# A nanobody against a bacterial DUF1801 protein

The surface this nanobody covers on its target, a bacterial DUF1801 domain-containing protein, is a stretch of strands and neighbouring loops where aromatic rings lie among polar and charged side chains. All structures and binding effects here come from a prediction model, not from experiments.

Target sequence: MSDIKEKFSSVDDYIRSFPEDVQEILEQLRQIIKATVPEAEEVISYNMPTYKLNGQLVYFAGWKKHIALYAAGSAAKLYADELVPYLQDKGTLQFPLNQPMPFDLIRRIVLYRAQENLDTQSSKTV

Starting nanobody: DVQLVESGGGSVQAGGSLRLSCAASGRTSSILTMAWFRQAPGKEREFVVAIMVPEGPTSYADSVKGRFTISVDNAKDTVYLQMNSLKPEDTAVYYCAAASGLIDDISDVDYWGLGTQVTVSS

A model of the two together, with the target as the first chain:
Amino acid sequence: MSDIKEKFSSVDDYIRSFPEDVQEILEQLRQIIKATVPEAEEVISYNMPTYKLNGQLVYFAGWKKHIALYAAGSAAKLYADELVPYLQDKGTLQFPLNQPMPFDLIRRIVLYRAQENLDTQSSKTV
Amino acid sequence: DVQLVESGGGSVQAGGSLRLSCAASGRTSSILTMAWFRQAPGKEREFVVAIMVPEGPTSYADSVKGRFTISVDNAKDTVYLQMNSLKPEDTAVYYCAAASGLIDDISDVDYWGLGTQVTVSS
């Protein structure tokens, strides 16, 4: 009889389900997001690590040969030239595991999205 | 642009089943997520389920887990909602939704359908 609850209940459990070398990459990604936006809420959604700050901030997932990043939105347009190697169909960003992870580019994407979310929150009440 | 057309709504008795369909047309290559929302009279529209297309994980509201199943036919750009063990509290207008990003709530939706009525009588 299969377990009817969600597959992962925490980002810790999600990361632990991968091979050790992938766990290190996923944890580095997690730590970059947390350091960049310490006030973001960390949850599991779509069975993947999810970060919220006044709405969607970023999601990431590990796959067999790459890491995917979602909700890059307007940041993907702003950094389009740098993102060409990673951009896939339907706007998904994929970062091959057999290449160095562009953590600084990812950090800049997350920072931009965080500022965008915060600016939207404050614009109507002032 | 993207158009969403729902079908399959109707009336059933509690414990019954219905299958909703949502056909997407237009610029569908940009759509990452398709979803269902519902709105009962006098209530706010609420998230029911979403799926990343063409294949990917799903997200279900707690109130429908184990009873509802979302699926997709990528050749037809169509998603389905199989609703089993229906309860009177499932009575609502069901709306198909789509977005170029992931959908967690109403503010994430780029395109809406016109809705299809589901009525569950006791």

Numbering runs sequentially along each chain rather than following an antibody scheme, and CDR1, CDR2 and CDR3 are the nanobody's binding loops. Mutations are always in the nanobody, and target residues are marked as such. Each variant is built on and compared with the running best, initially the starting design.

## The edges of the binding loops

What does T33Y+D108N do? Thr33 in CDR1 grazes target Tyr46, and Asp108 in CDR3 rests against target Gln56.

Prediction: The variant ranks far worse, and the model cannot place it reliably. A bulky ring may crowd the interface, or the lost negative charge may matter.

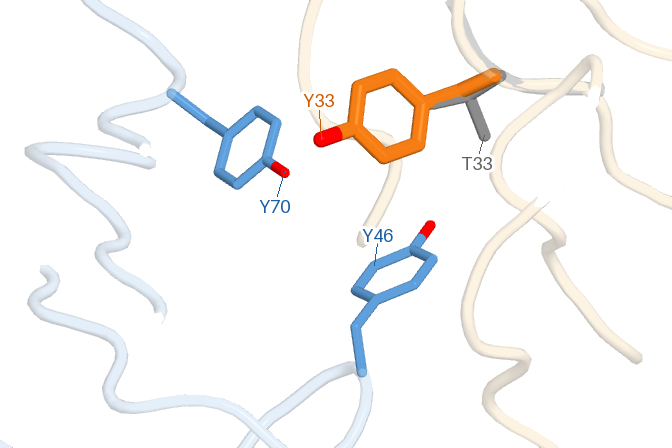
T33Y laid onto the earlier pose near target Tyr46 and Tyr70, with the old side chain gray, the new one orange and target residues blue. The close-ups each come from a single predicted structure, whose polar contacts are dashed; the description keeps to bonds found in a majority of the models.

How does CDR1 respond to S29I+I31F? Ser29 brushes target Lys90, to which Ile31 makes a backbone hydrogen bond.

Prediction: Binding is expected to weaken greatly, with no dependable binding arrangement. Two larger hydrophobic side chains may sit badly beside this charged loop.

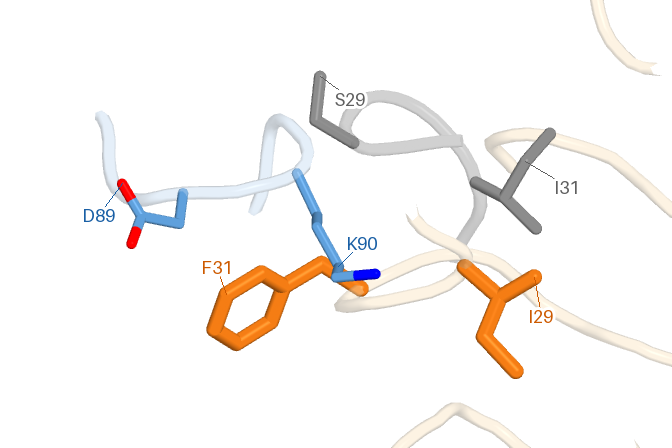
S29I+I31F laid onto the earlier pose, with target Asp89 and Lys90.

What about S29A+V53R? Ser29 and CDR2's Val53 both touch target Lys90 only lightly.

Prediction: The ranking is essentially unchanged, and the starting design stays. Both new residues still skim that lysine, while Ile31 loses its hydrogen bond to it, apparently at little net cost.

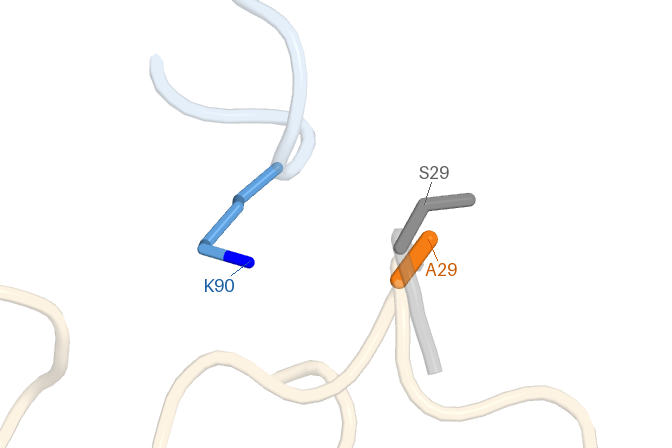
S29A beside target Lys90.

## CDR3 and the target's tyrosines

Where does L102S+D108F lead? Leu102 in CDR3 nestles against target Tyr46, Tyr59 and Tyr70, and its backbone hydrogen-bonds to target Gln56, which Asp108 also contacts.

Prediction: This is a much poorer predicted binder, with an uncertain placement. Serine probably leaves the space among the rings unfilled, though the new phenylalanine could also contribute.

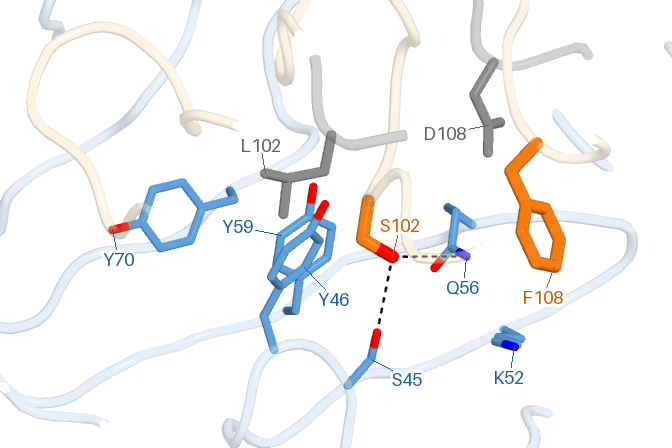
L102S+D108F with target Tyr46, Gln56, Tyr59 and Tyr70.

How does M52N+D104N compare? Met52 in CDR2 lies against target Tyr46 and Tyr70. Asp104 in CDR3 hydrogen-bonds to target Ser45 and Tyr59, leans on the latter and forms a salt bridge with target Lys52.

Prediction: It comes out far behind, and no convincing complex emerges. Losing either a hydrophobic contact or a charged hydrogen-bond acceptor could explain this.

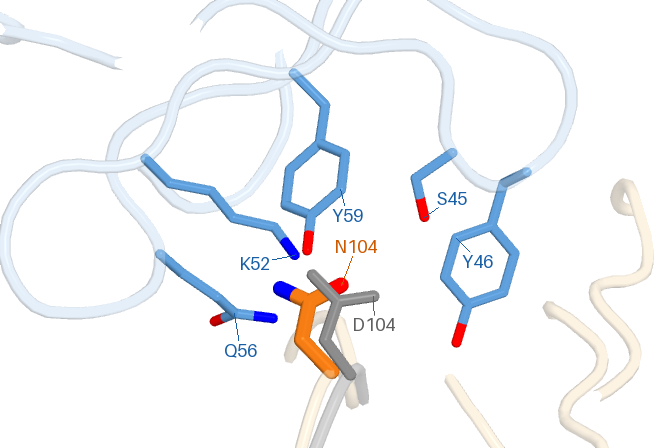
D104N laid onto the earlier pose, with target Ser45, Lys52 and Tyr59.

What follows from T33K+D104I? Thr33 sits at the edge of target Tyr46, while Asp104 engages target Ser45, Lys52 and Tyr59.

Prediction: The pair is predicted to diminish binding sharply, leaving the pose in doubt. Isoleucine's side chain cannot hydrogen-bond, and the long, charged lysine may add its own penalty.

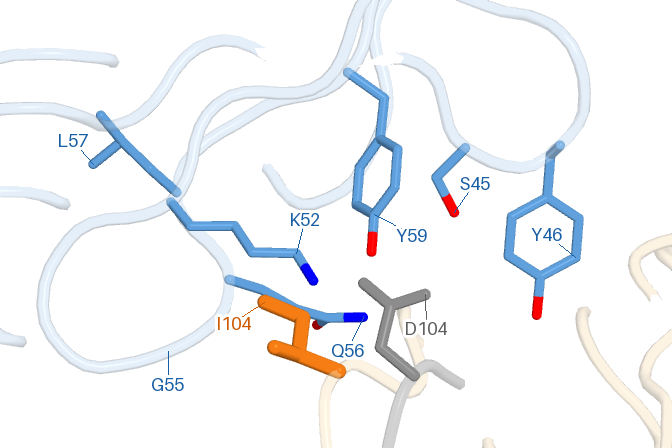
D104I laid onto the earlier pose, with target Ser45, Lys52 and Tyr59.

What is the effect of L102N+I103T? Leu102 meets all of the target's Tyr46, Tyr59 and Tyr70, and its neighbour Ile103 makes a backbone hydrogen bond to target Tyr46.

Prediction: The variant ranks much worse and cannot be positioned with confidence. Threonine could keep a backbone bond, so lost hydrophobic bulk at one or both positions is the likelier cause.

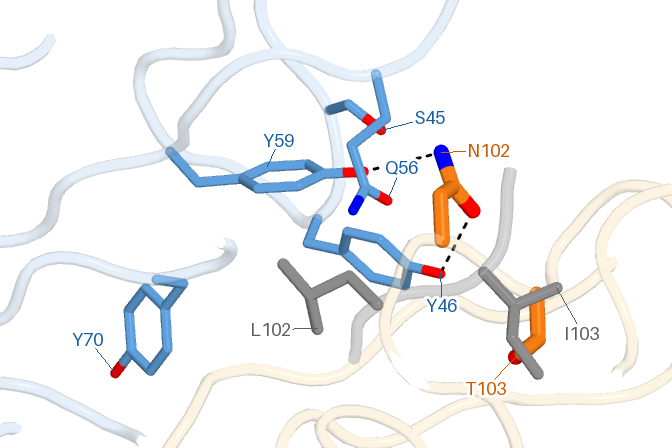
L102N+I103T with target Tyr46, Gln56, Tyr59 and Tyr70.

## The rim and the polar contacts

What happens with V53R+T58A in CDR2? Val53 grazes target Lys90, and Thr58 grazes target Tyr46.

Prediction: It finishes about level and is not kept. The nanobody moves on the surface: Ala58 meets target Ile4, Ser29 gains a backbone hydrogen bond to target Lys90, and Arg53 finds no lasting partner. Neither original side chain seems essential.

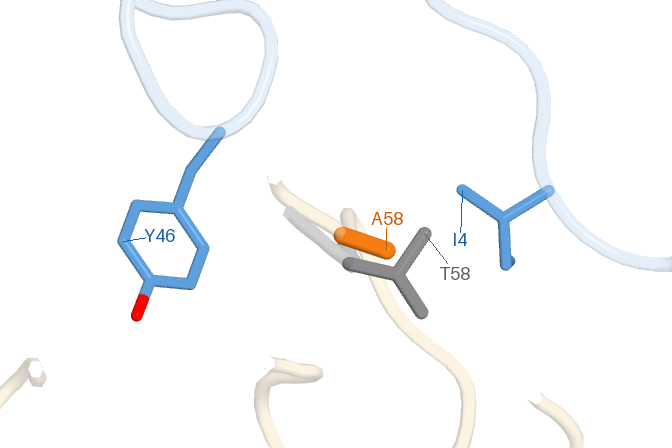
T58A with target Ile4 and Tyr46.

How does S30R+D104E fare? Ser30 in CDR1 has no consistent target contact, whereas Asp104 bonds to target Ser45, Tyr59 and Lys52.

Prediction: The variant is a better predicted binder and becomes the running best. Arg30 brushes target Asp89 and Lys90. Glu104 keeps the hydrogen bonds to target Ser45 and Tyr59 and now rests on target Gln56, but lacks the salt bridge. A longer acid may fit more comfortably, although arginine near an aspartate could also help.

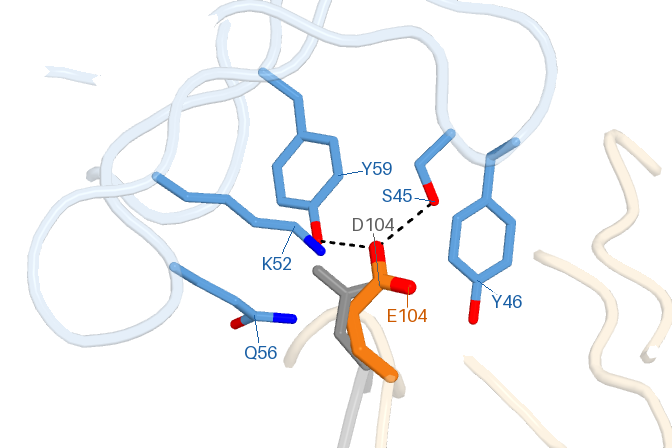
D104E with target Ser45, Lys52, Gln56 and Tyr59.

From this new base, what does R30N+A50Y bring? Arg30 skims target Asp89 and Lys90, and Ala50 in CDR2 sits against target Tyr46.

Prediction: Modelled binding weakens severely, with no trustworthy pose. A tyrosine may not fit where a methyl group meets the target ring, and removing the arginine may cost something too.

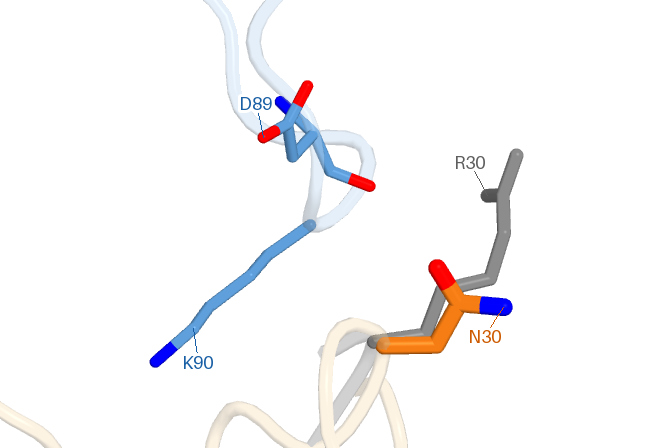
R30N laid onto the earlier pose, with target Asp89 and Lys90.

## Around target Tyr46

What comes of P57F+I103H? Pro57 in CDR2 contacts target Tyr46 and Trp63, and Ile103's backbone bonds to target Tyr46.

Prediction: It ranks far worse, although both positions keep those contacts. Ser59 gains a hydrogen bond to target Ser45, and Glu104 trades its hydrogen bond to target Tyr59 for a salt bridge with target Lys52. That trade may be unfavorable, but the contacts do not clearly explain so large a drop.

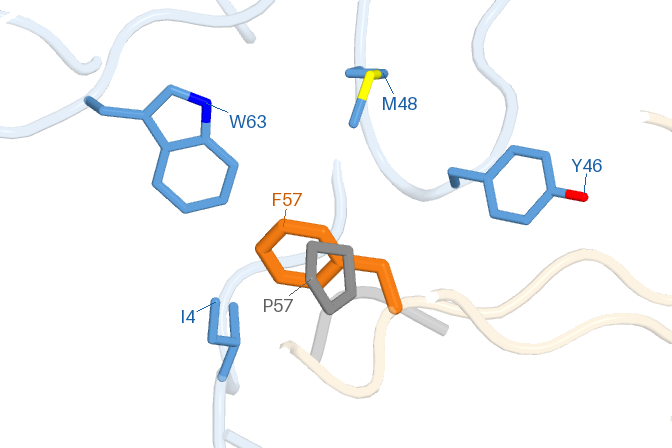
P57F with target Ile4, Tyr46, Met48 and Trp63.

And S59I+S100T? Ser59 in CDR2 lies against target Tyr46, while Ser100 in CDR3 just reaches target Lys90.

Prediction: The variant falls far behind in the prediction. Ile59 still meets target Tyr46, but Thr100 loses touch and the nanobody repositions. Leu102 exchanges target Tyr70 for Met48, the backbone bond to target Lys90 passes from Ile31 to Thr28, and Glu104 again swaps its bond to target Tyr59 for one to target Lys52. The branched side chains may push CDR3 out of its preferred seat.

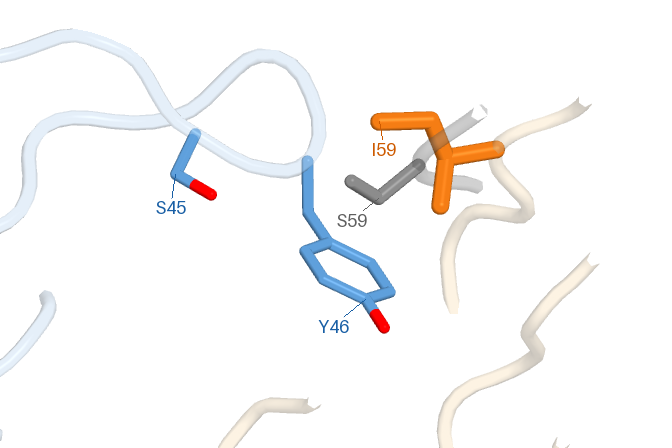
S59I with target Ser45 and Tyr46.

What does M52L+L102M achieve? Met52 now touches target Tyr46, Met48 and Tyr70, while Leu102 contacts target Tyr46, Tyr59, Tyr70 and, through its backbone, Gln56.

Prediction: The exchange is predicted to boost binding, and both mutations join the running best. Met102 keeps the leucine's contacts, and Leu52 holds target Tyr46 and Tyr70 but not Met48. Pro54 gains target Lys90, while Pro57 leaves target Tyr46. The gain may reflect a closer hydrophobic fit, since flexible methionine adapts well to aromatic rings, but neither mutation is isolated.

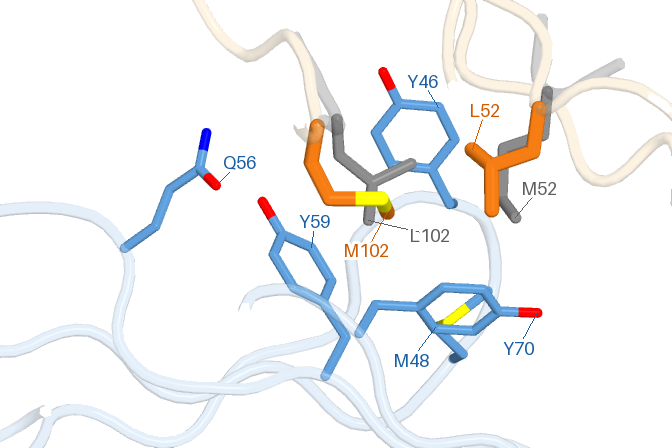
M52L+L102M with target Tyr46, Met48, Gln56, Tyr59 and Tyr70.

How is I51V+I103E received? Ile51 in CDR2 only grazes target Tyr46, to which Ile103 makes its backbone bond.

Prediction: A far poorer predicted binder results, with no settled pose. Valine is a modest trim, so a charge replacing hydrophobic Ile103 is the more plausible cause, though unproven.

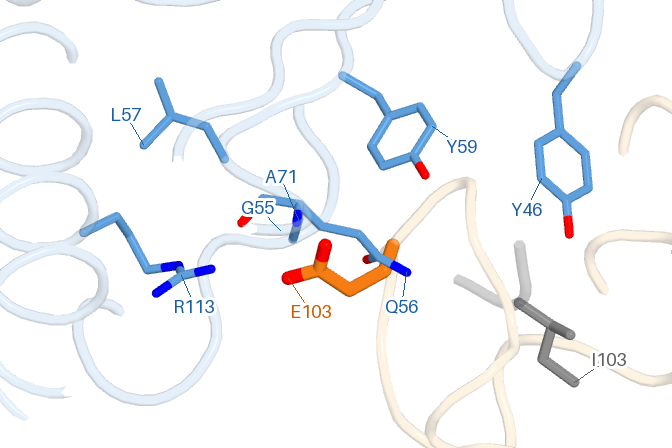
I103E laid onto the earlier pose, with target Tyr46, Gln56, Tyr59 and Arg113.

What about L52G+D108H? Leu52 rests on target Tyr46 and Tyr70, and Asp108 now hydrogen-bonds to target Gln56.

Prediction: The pair ranks much worse. Neither new residue holds on to the target. Pro57 regains target Tyr46 but leaves Trp63, while Leu32 and Pro54 lose target Thr92 and Lys90, respectively. Glycine probably leaves a cavity, and histidine does not replace the aspartate's bond.

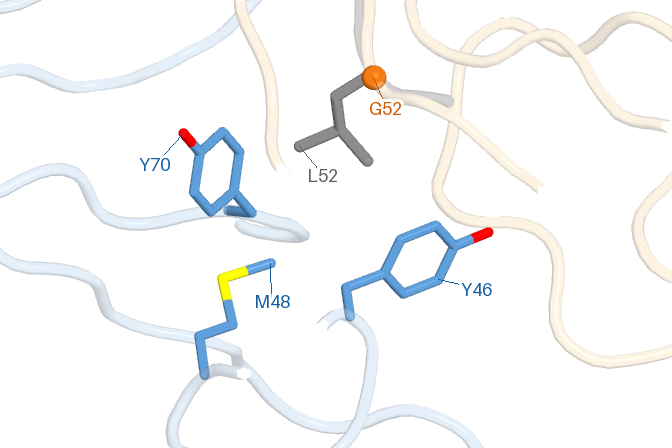
L52G with target Tyr46, Met48 and Tyr70.

Where does I103T+E104R land? Ile103's backbone bonds to target Tyr46, and Glu104 hydrogen-bonds to target Ser45 and Tyr59 while touching target Gln56.

Prediction: It comes out far behind, and the model finds no reliable placement. Arginine cannot accept those hydrogen bonds and brings positive charge near target Lys52, though the threonine may share responsibility.

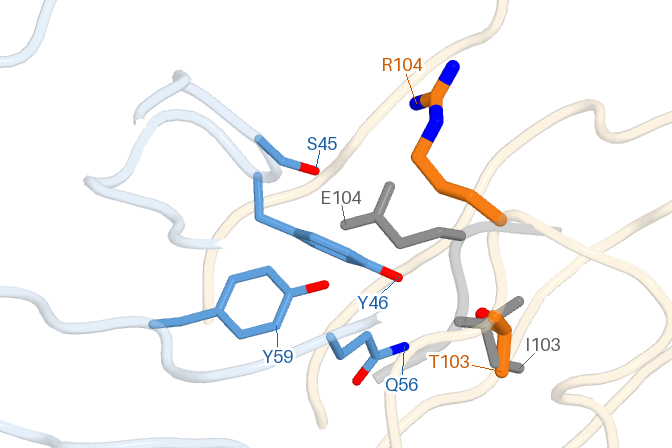
I103T+E104R laid onto the earlier pose, with target Ser45, Tyr46, Gln56 and Tyr59.

What results from L52I+T58A? Leu52 contacts target Tyr46 and Tyr70, and Thr58 brushes target Tyr46 and Asn47.

Prediction: Expected binding hardly changes, so the running best stands. Both new residues keep those contacts. Pro57 regains target Tyr46, while Pro54 and Glu55 lose target Lys90 and Trp63, respectively. Position 52 seems to accept similarly sized hydrophobic side chains.

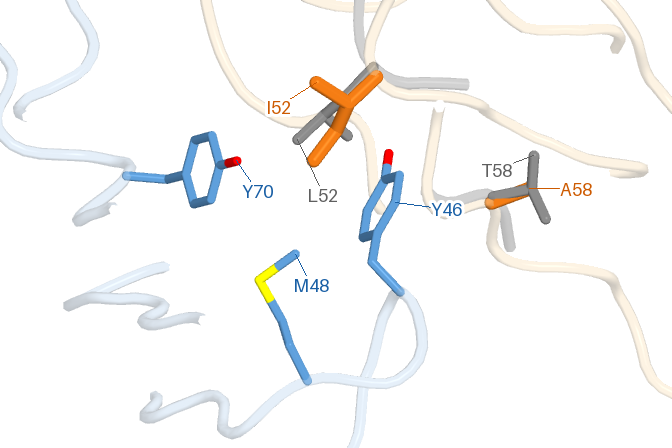
L52I+T58A with target Tyr46, Met48 and Tyr70.

## Beside target Lys90

How does S29A+V53R behave on the current running best? Ser29 grazes target Asp89 and Lys90, and Val53 now lies against that lysine.

Prediction: The variant ranks better and is kept. Ala29 makes a backbone hydrogen bond to target Lys90, Arg53 lies along the same lysine despite their like charges, and Glu55 gains a hydrogen bond to target Tyr70. This pair made no real difference to the starting design, so its benefit appears to depend on the intervening mutations.

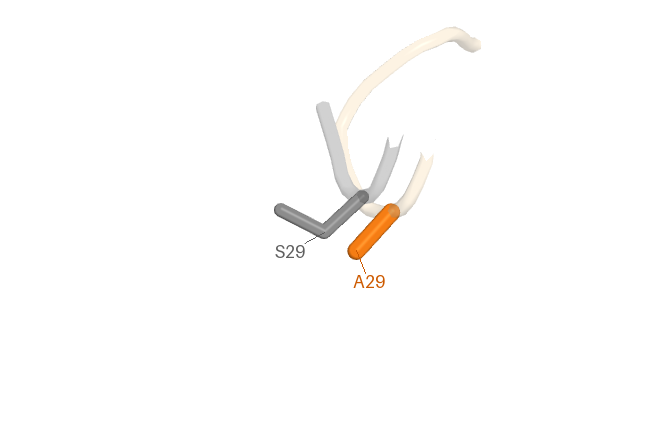
S29A, with no target residue near enough to be drawn.

## What this target wants

The overall best design carries S29A+S30R+M52L+V53R+L102M+D104E. It ranks far better than the start, and its interface is predicted with confidence.

Final nanobody: DVQLVESGGGSVQAGGSLRLSCAASGRTARILTMAWFRQAPGKEREFVVAILRPEGPTSYADSVKGRFTISVDNAKDTVYLQMNSLKPEDTAVYYCAAASGMIEDISDVDYWGLGTQVTVSS

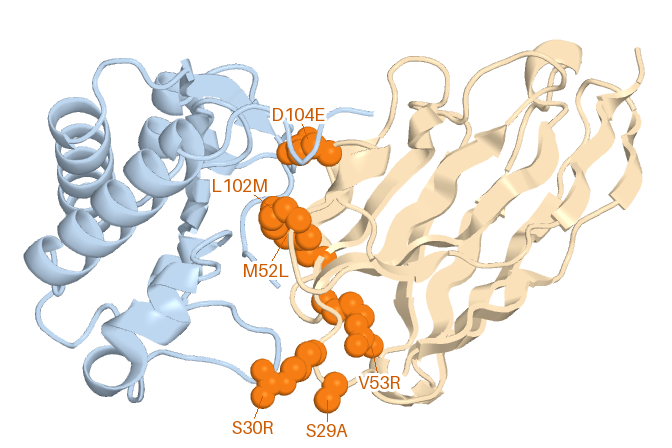
The final complex, with the target pale blue, the nanobody pale orange and side chains that differ from the start as orange spheres.

Mutations came in pairs, so preferences at single positions are inferences. The predictions favor hydrophobic side chains against target Tyr46, Tyr59 and Tyr70: leucine or isoleucine at nanobody position 52, and methionine or leucine at 102. They favor an acid at 104, glutamate in the best design, hydrogen-bonded to target Ser45 and Tyr59; the salt bridge to target Lys52 appears dispensable. They also favor keeping Ile103, Asp108 beside target Gln56, and the compact Thr33, Ala50, Pro57 and Ser59. The rim looks more forgiving, accepting alanine at 29 and 58 and arginine at 30 and 53.

The predictions argue against polar or tiny residues at 52 and 102, against losing the acid at 104 or 108, and against added bulk around target Tyr46 or large hydrophobic residues at 29 and 31 beside target Lys90.